# A nanobody against dihydroneopterin aldolase

A proline, the second of two in a row, marked a loop at this site on dihydroneopterin aldolase from Streptococcus halichoeri. Nothing was measured in the lab: structures and outcomes alike were computed.

Target sequence: MDKILLNGCRYYGYHGALKEENVLGQIFVIDLELGLDLTPAGRSDQVEDTVHYGLVYETIQKEVEQTRHQLIEHLAETICQQLFREYALIQTICITIRKENPPIAGHYDSVGIYLERSR

Starting nanobody: QVQLVESGGGLVQAGGSLRLSCTASGYLSDIRGVAWYRQAPGKERELVAAIPDPEFIKYADSVKGRFTISRDNTKNTVSLQMDSLKPEDTAVYYCNAQRRARGRYGIDEFWGQGTQVTVSS

Predicted starting complex, target first:
């Protein structure tokens, strides 16, 4: 299946189970793969025949910045359902959400989750 | 027993500058984020500037372009350069640090006792 990619999207948000995460916030890094048929847009060269990744970026920004969830699993689920609602062409979504500064000491680059969802 | 110690507060005329400094009194590792807050009389404490992530800096809208937060990890020091000060910047300024917990899922939070900044017209 053809895919639209948004990689390494960095947003500042207040999600987390701890009060300290909700007050000061942190960067969340989101990767997104949108599964859809790109043949129509490839043939027509028309923006309306695809999903505009600039608008998708802004939709995710709104979800991350304007909500507050305890779990990044729930944030990911909410993002997927919003994108399915807004973009009928999307058939599948693969999403990764990472915290680079999680509330546990250690030597790692990040912790995160990966979700796959189909319409 | 880690304590944060602020310095650099005082009285200054409008348009002037001050540099606040905050240093831990003991060893403080695994810092998740650092911040400056302020509280004027009769008002709620508000965020002024923060480094909530090593690669991200946040400022309150009221101080953007005038204040600069910085962190020196080698000296375990966080600073707030305050330029173009206004009477409405008058407040007690508090240093805050968040440390990632070891052996548990958690954050330890540390506060200074505050330093007074007074800006006269």
């Amino acid at each position: 299946m053809d895919k639209i990619l948004l990689n390494g999207c960095r947003y500042y948000g207040y999600h987390g189970a701890l009060k300290e995460e909700n007050v000061l916030g942190q960067i969340f890094v989101i990767d997104l793969e949108l599964g859809l048929d790109l043949t129509p847009a490839g043939r027509s060269d028309q923006v309306e025949d695809t999903v505009h990744y600039g608008l998708v970026y802004e939709t995710i920004q709104k979800e991350v910045e304007q909500t507050r969830h305890q779990l990044i699993e729930h944030l990911a689920e909410t993002i997927c359902q919003q994108l399915f609602r807004e973009y009928a062409l999307i058939q599948t979504i693969c999403i990764t959400i990472r915290k680079e500064n999680p509330p546990i000491a250690g030597h790692y680059d990040s912790v995160g989750i990966y979700l796959e969802r189909s319409r | 027993q880690v304590q944060l110690v602020e310095s650099g507060g005082g009285l200054v005329q409008a348009g002037g500058s001050l540099r606040l400094s905050c240093t831990a009194s003991g060893y403080l590792s695994d810092i998740r984020g650092v911040a400056w807050y302020r509280q004027a009389p009769g008002k709620e404490r508000e965020l002024v500037a923060a480094i909530p992530d090593p690669e991200f800096i946040k400022y309150a809208d009221s101080v953007k372009g005038r204040f600069t937060i910085s962190r020196d990890n080698t000296k375990n020091t966080v600073s707030l350069q305050m330029d173009s000060l206004k009477p409405e910047d008058t407040a007690v300024y508090y240093c805050n640090a968040q440390r990632r917990a070891r052996g548990r899922y958690g954050i330890d939070e540390f506060w200074g006792q505050g330093t007074q900044v007074t800006v006269s017209s």

Numbering ran sequentially along each chain rather than by an antibody scheme. All changes were in the binder, whose binding loops are CDR1, CDR2 and CDR3.

## Around target Tyr12, Glu20 and Leu24

Valine 34 to methionine with phenylalanine 56 to histidine produced tighter predicted binding, and this mutant became the running best. Position 34, in CDR1, had no steady target contact either way. In CDR2, Phe56 had rested against target Tyr12 and Ile27, while the smaller histidine kept only Tyr12. The contacts did not explain the gain.

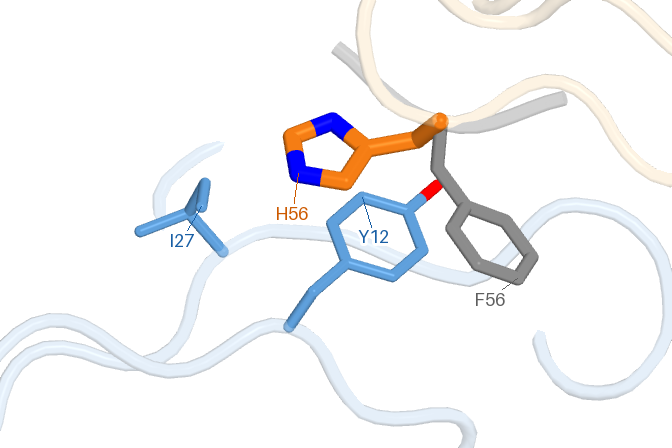
Phenylalanine 56 (gray, overlaid on the new pose) to histidine (orange), with target Tyr12 and Ile27 (blue). These views use one predicted model apiece and draw its polar contacts as dashes; the text goes by what most predictions agree on, which may be fewer bonds.

Alanine 50 to phenylalanine with arginine 104 to tryptophan greatly weakened predicted binding, leaving no reliable pose. The original residues had only grazed target Leu24 and Pro103, respectively. One or both large rings may have lacked room.

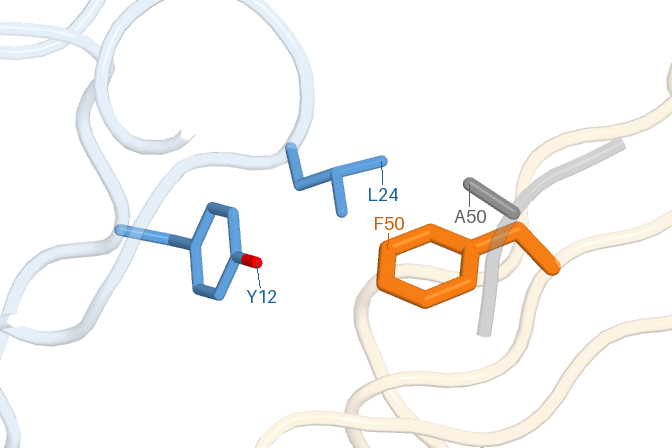
Alanine 50 to phenylalanine, with target Tyr12 and Leu24.

The effect of tyrosine 105 to valine with isoleucine 107 to arginine was much weaker predicted binding. Both original CDR3 residues had leaned on target Leu18 and Pro103, and the mutant could not be placed confidently. Shrinking one side chain and charging the other probably suited that nonpolar patch poorly.

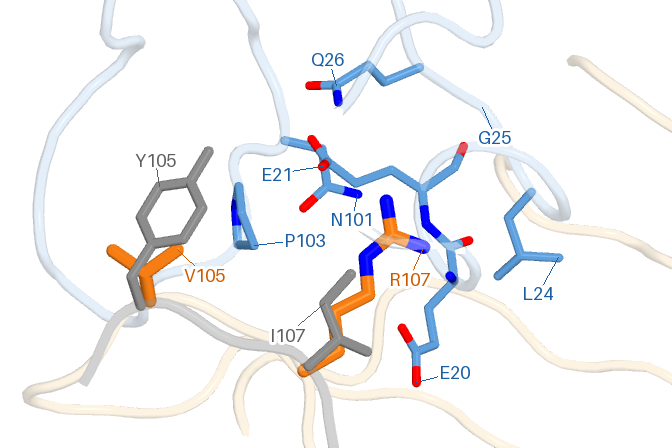
Tyrosine 105 to valine and isoleucine 107 to arginine, overlaid on the earlier pose by target Glu20 and Pro103.

For proline 52 to leucine with glutamate 109 to arginine, the comparison with the running best predicted a weaker binder. Leu52 met target Leu24 more fully, and Arg109 turned a like-charge pairing with target Glu20 into a salt bridge. However, binder Gln98 lost its contact with Leu24 and its hydrogen bond to the Glu20 backbone, which may have outweighed those gains.

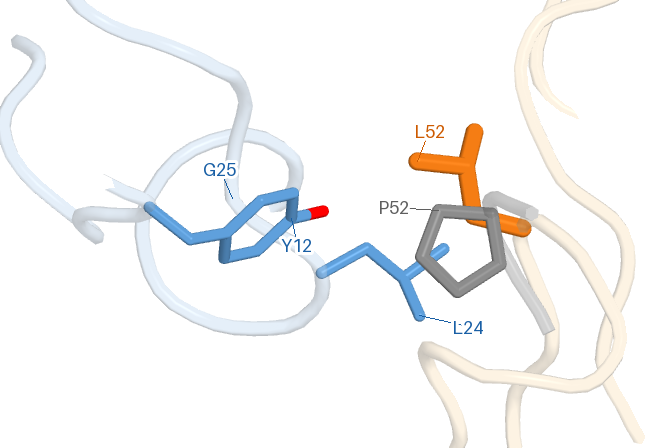
Proline 52 to leucine, with target Tyr12 and Leu24.

Relative to the running best, histidine 56 to phenylalanine with glutamine 98 to alanine was predicted to strongly disfavor complex formation. No dependable pose emerged. His56 had touched target Tyr12, but so had the starting phenylalanine. Suspicion therefore fell on Ala98, whose side chain could not hydrogen-bond to target Glu20.

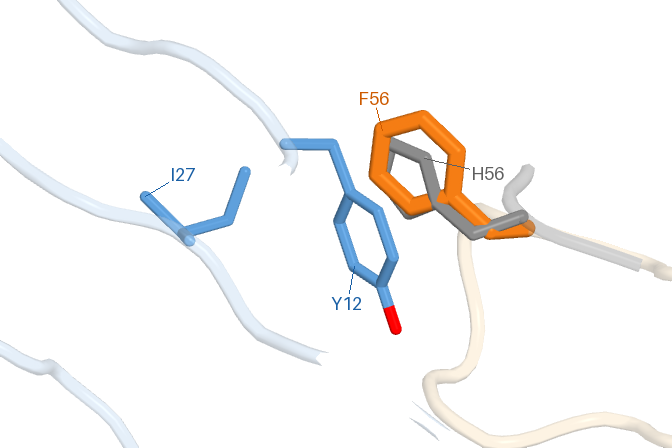
Histidine 56 to phenylalanine, overlaid on the earlier pose by target Tyr12 and Ile27.

## The target loop from Asn101 to His107

Aspartate 30 to tryptophan, proline 52 to alanine and arginine 100 to asparagine were evaluated together. This mutant was predicted to bind more strongly and became the running best. Where Asp30 had touched only target Ala105, the broad tryptophan ring also covered Gly106 and His107, with a hydrogen bond to the Gly106 backbone. Asn100 kept most of arginine's packing and added hydrogen bonds to target Asn101 and the Pro102 backbone. Ala52, like proline, made little contact. The new loop contacts plausibly helped, though no change was isolated.

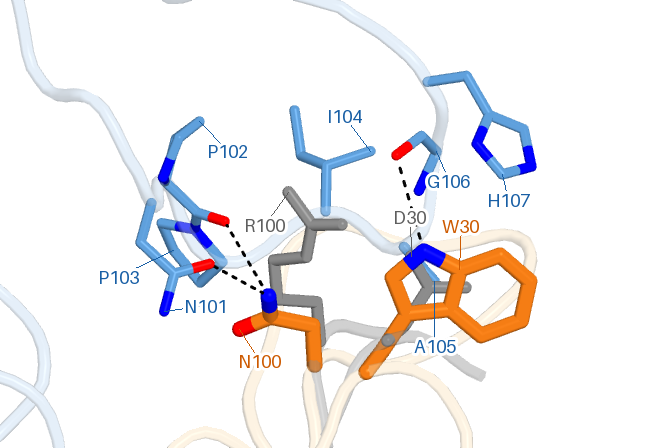
Aspartate 30 to tryptophan and arginine 100 to asparagine, with target Asn101 through His107.

Glutamine 98 to alanine, asparagine 100 to tyrosine and isoleucine 107 to valine produced far weaker predicted binding. Ala98 lost the hydrogen bond to target Glu20. Tyr100 still lay along the loop but gave up the bond to target Pro102, and the shorter Val107 no longer reached target Leu18 or Pro103.

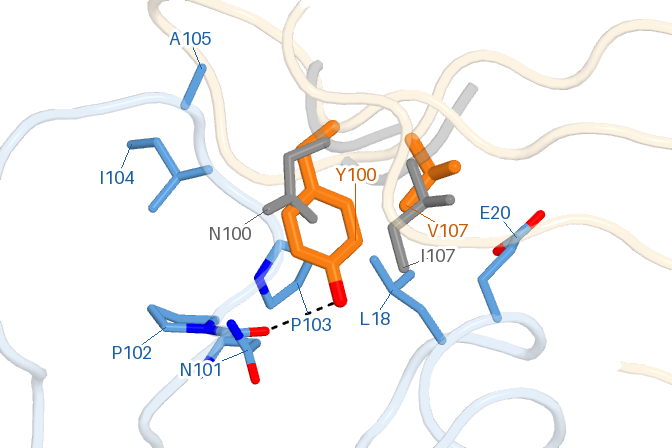
Asparagine 100 to tyrosine and isoleucine 107 to valine, with target Leu18, Glu20 and Pro103.

Glycine 33 to leucine, asparagine 100 to arginine and isoleucine 107 to valine sharply weakened modelled binding and left the pose uncertain. Gly33 had just brushed target Leu24, so leucine may have crowded it. The other changes probably sacrificed hydrogen bonds and packing along the target loop.

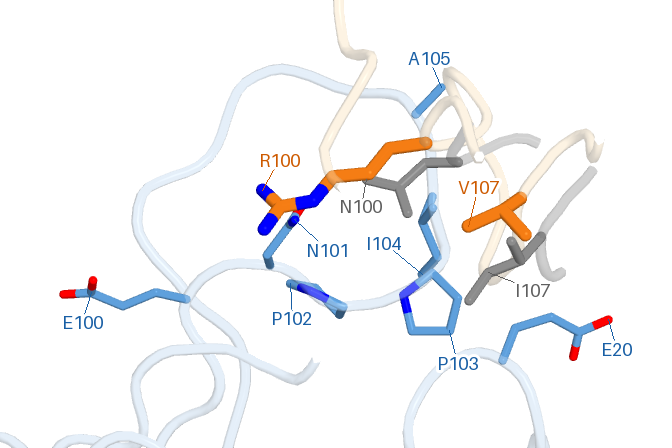
Asparagine 100 to arginine and isoleucine 107 to valine, overlaid on the earlier pose by target Glu20 and Asn101.

The effect of histidine 56 to isoleucine, asparagine 100 to phenylalanine and isoleucine 107 to histidine was much weaker computed binding, with no trustworthy pose. The changes removed a ring beside target Tyr12, an amide bonded to target Asn101 and an aliphatic group against target Leu18. Any of these could have mattered.

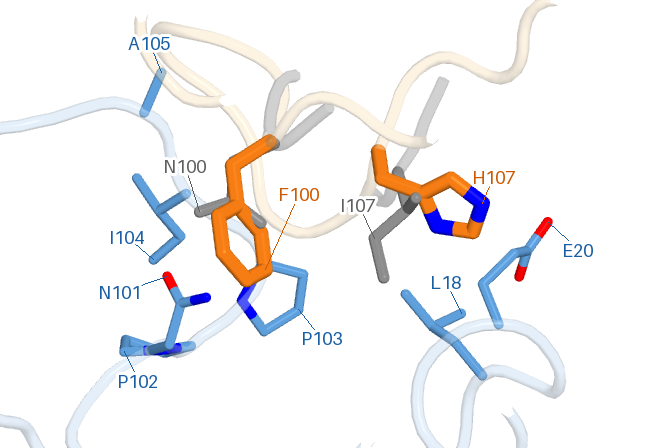
Asparagine 100 to phenylalanine and isoleucine 107 to histidine, overlaid on the earlier pose by target Leu18 and Pro103.

## The target's strands and helix

Against the running best, alanine 50 to glycine with proline 54 to threonine was the tighter predicted binder, and both changes were kept. Pro54 had lacked a steady contact, whereas threonine settled against target Tyr12 and Ile27. Gly50 only skimmed target Leu24, and binder Lys58 moved its hydrogen bond from the backbone of target Asn22 to that of Val23. New packing or a more flexible CDR2 may have helped.

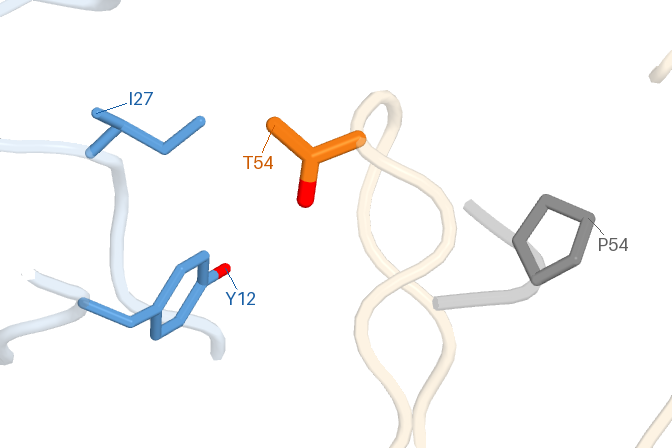
Proline 54, overlaid on the new pose, to threonine, with target Tyr12 and Ile27.

Isoleucine 51 to leucine, alanine 52 to proline and glutamine 98 to isoleucine seemed, in the prediction, to heavily disfavor complex formation. Positions 51 and 52 remained marginal contacts. Ile98 gained packing with target Leu24 but lost the hydrogen bond to Glu20. Binder Trp30 also lost its bond to target Gly106, and Thr54 its contact with target Ile27, suggesting a wider disturbance.

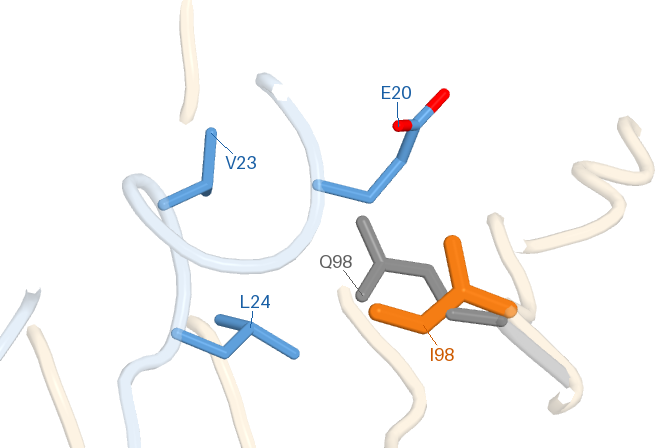
Glutamine 98 to isoleucine, with target Glu20, Val23 and Leu24.

Isoleucine 51 to leucine, lysine 58 to arginine and tyrosine 105 to histidine were evaluated next. This mutant was predicted to bind about as strongly as the running best and was not kept. Leu51 stayed peripheral, Arg58 retained lysine's contacts and added a bond to the target Asn22 backbone, and His105 covered target Leu18, Pro103 and Ile104 as tyrosine had. Similar chemistry apparently did similar work.

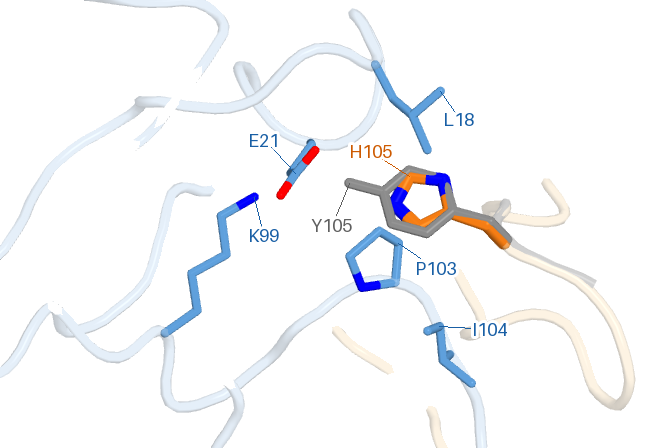
Tyrosine 105 to histidine, with target Leu18, Pro103 and Ile104.

## Around target Asn101 and Ala105

Arginine 32 to asparagine, isoleucine 51 to valine and histidine 56 to asparagine produced far weaker computed binding and no convincing pose. Ile51 had made little contact, but Arg32 had hydrogen-bonded to the target Asn101 backbone and His56 had rested on target Tyr12. The shorter replacements may have fallen out of reach.

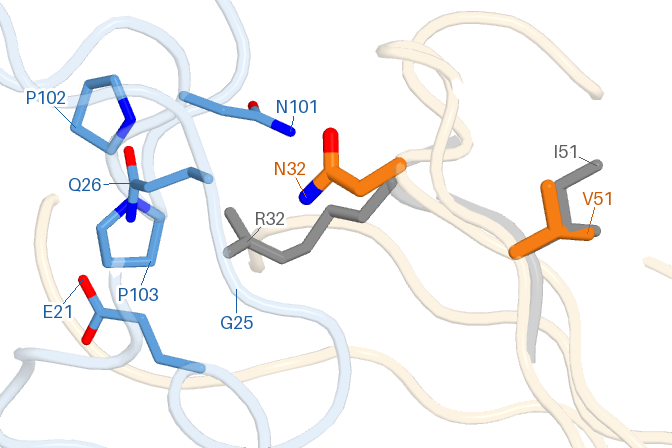
Arginine 32 to asparagine and isoleucine 51 to valine, overlaid on the earlier pose by target Gln26 and Asn101.

Arginine 102 to tyrosine with glutamate 109 to glycine greatly weakened predicted binding, and the pose was unresolved. Arg102 had lain against target Ala105, and Glu109 against target Glu20. Removing the like-charge pair was evidently not enough, perhaps because glycine also loosened CDR3.

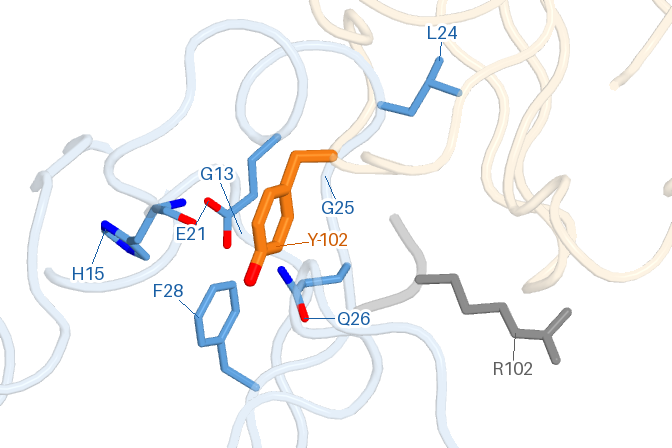
Arginine 102 to tyrosine, overlaid on the earlier pose by target Glu21, Leu24 and Gln26.

The effect of arginine 32 to tyrosine with aspartate 53 to histidine was much weaker predicted binding, again without a reliable pose. Asp53 had scarcely met target Asn101, so losing arginine's hydrogen bond to that residue was a plausible cause.

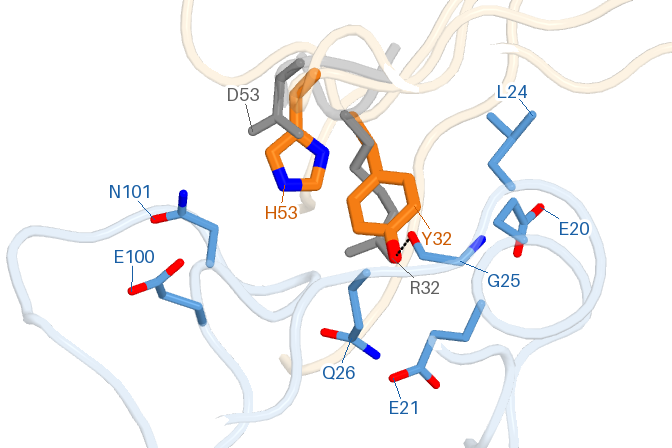
Arginine 32 to tyrosine and aspartate 53 to histidine, with target Gln26 and Asn101.

Set against the running best, arginine 102 to leucine, glycine 106 to glutamine and isoleucine 107 to proline gave a far weaker predicted binder that could not be placed with confidence. Arg102 had touched target Ala105, Gly106 had bonded backbone to backbone with target Pro103, and Ile107 had spanned target Leu18, Glu20, Glu21 and Pro103. Losing a flexible glycine beside a new, rigid proline may have distorted CDR3.

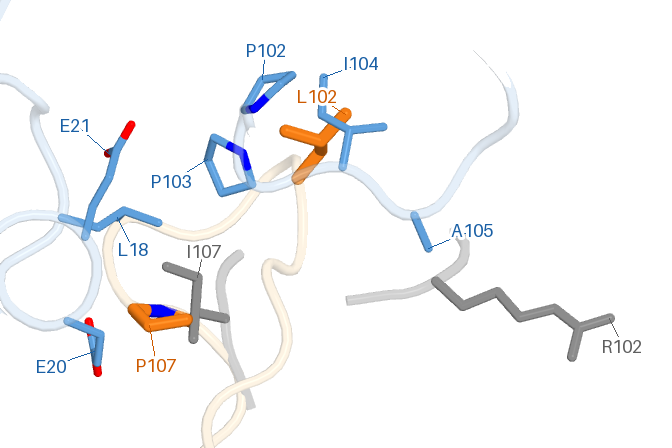
Arginine 102 to leucine and isoleucine 107 to proline, overlaid on the earlier pose by target Pro103 and Ala105.

## The whole interface

The best design carried Trp30, Met34, Gly50, Ala52, Thr54, His56 and Asn100. It had a confidently modelled interface and was predicted to bind far better than the start.

Final sequence: QVQLVESGGGLVQAGGSLRLSCTASGYLSWIRGMAWYRQAPGKERELVAGIADTEHIKYADSVKGRFTISRDNTKNTVSLQMDSLKPEDTAVYYCNAQRNARGRYGIDEFWGQGTQVTVSS

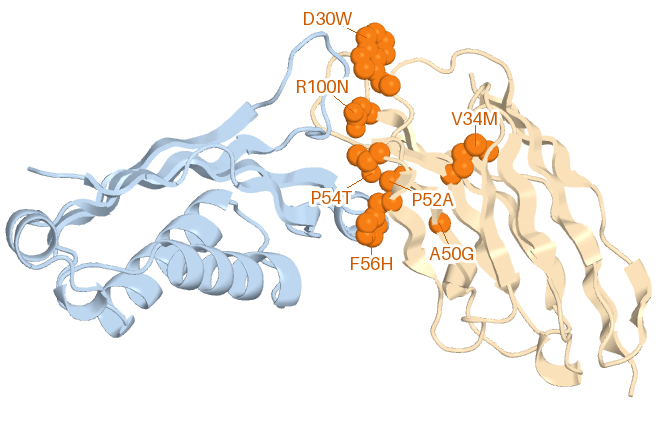
The final complex, with the target pale blue, the binder pale orange and side chains that differ from the start as orange spheres.

The predictions favored a binder that hydrogen-bonded to the target's backbone while covering nearby nonpolar surface, although grouped changes left each preference an inference. Along the target loop, that meant a broad aromatic at binder position 30, a long donor in Arg32 and a small amide at 100, with Ala101 and Gly106 pairing backbone to backbone. Target Leu18 and Pro103 were best served by a ring at binder position 105 and isoleucine at 107, and target Glu20 by the amide of binder Gln98. In CDR2, the favored set was small residues at 50 and 52, Thr54 and His56 against target Tyr12, and either lysine or arginine at 58.

The predictions went against mutants that replaced binder Arg32, Gln98 or Ile107, put an aromatic at 100, or added bulk at 33 or 50. Removing or reversing the charge at binder position 109 did not pay off in the combinations tried.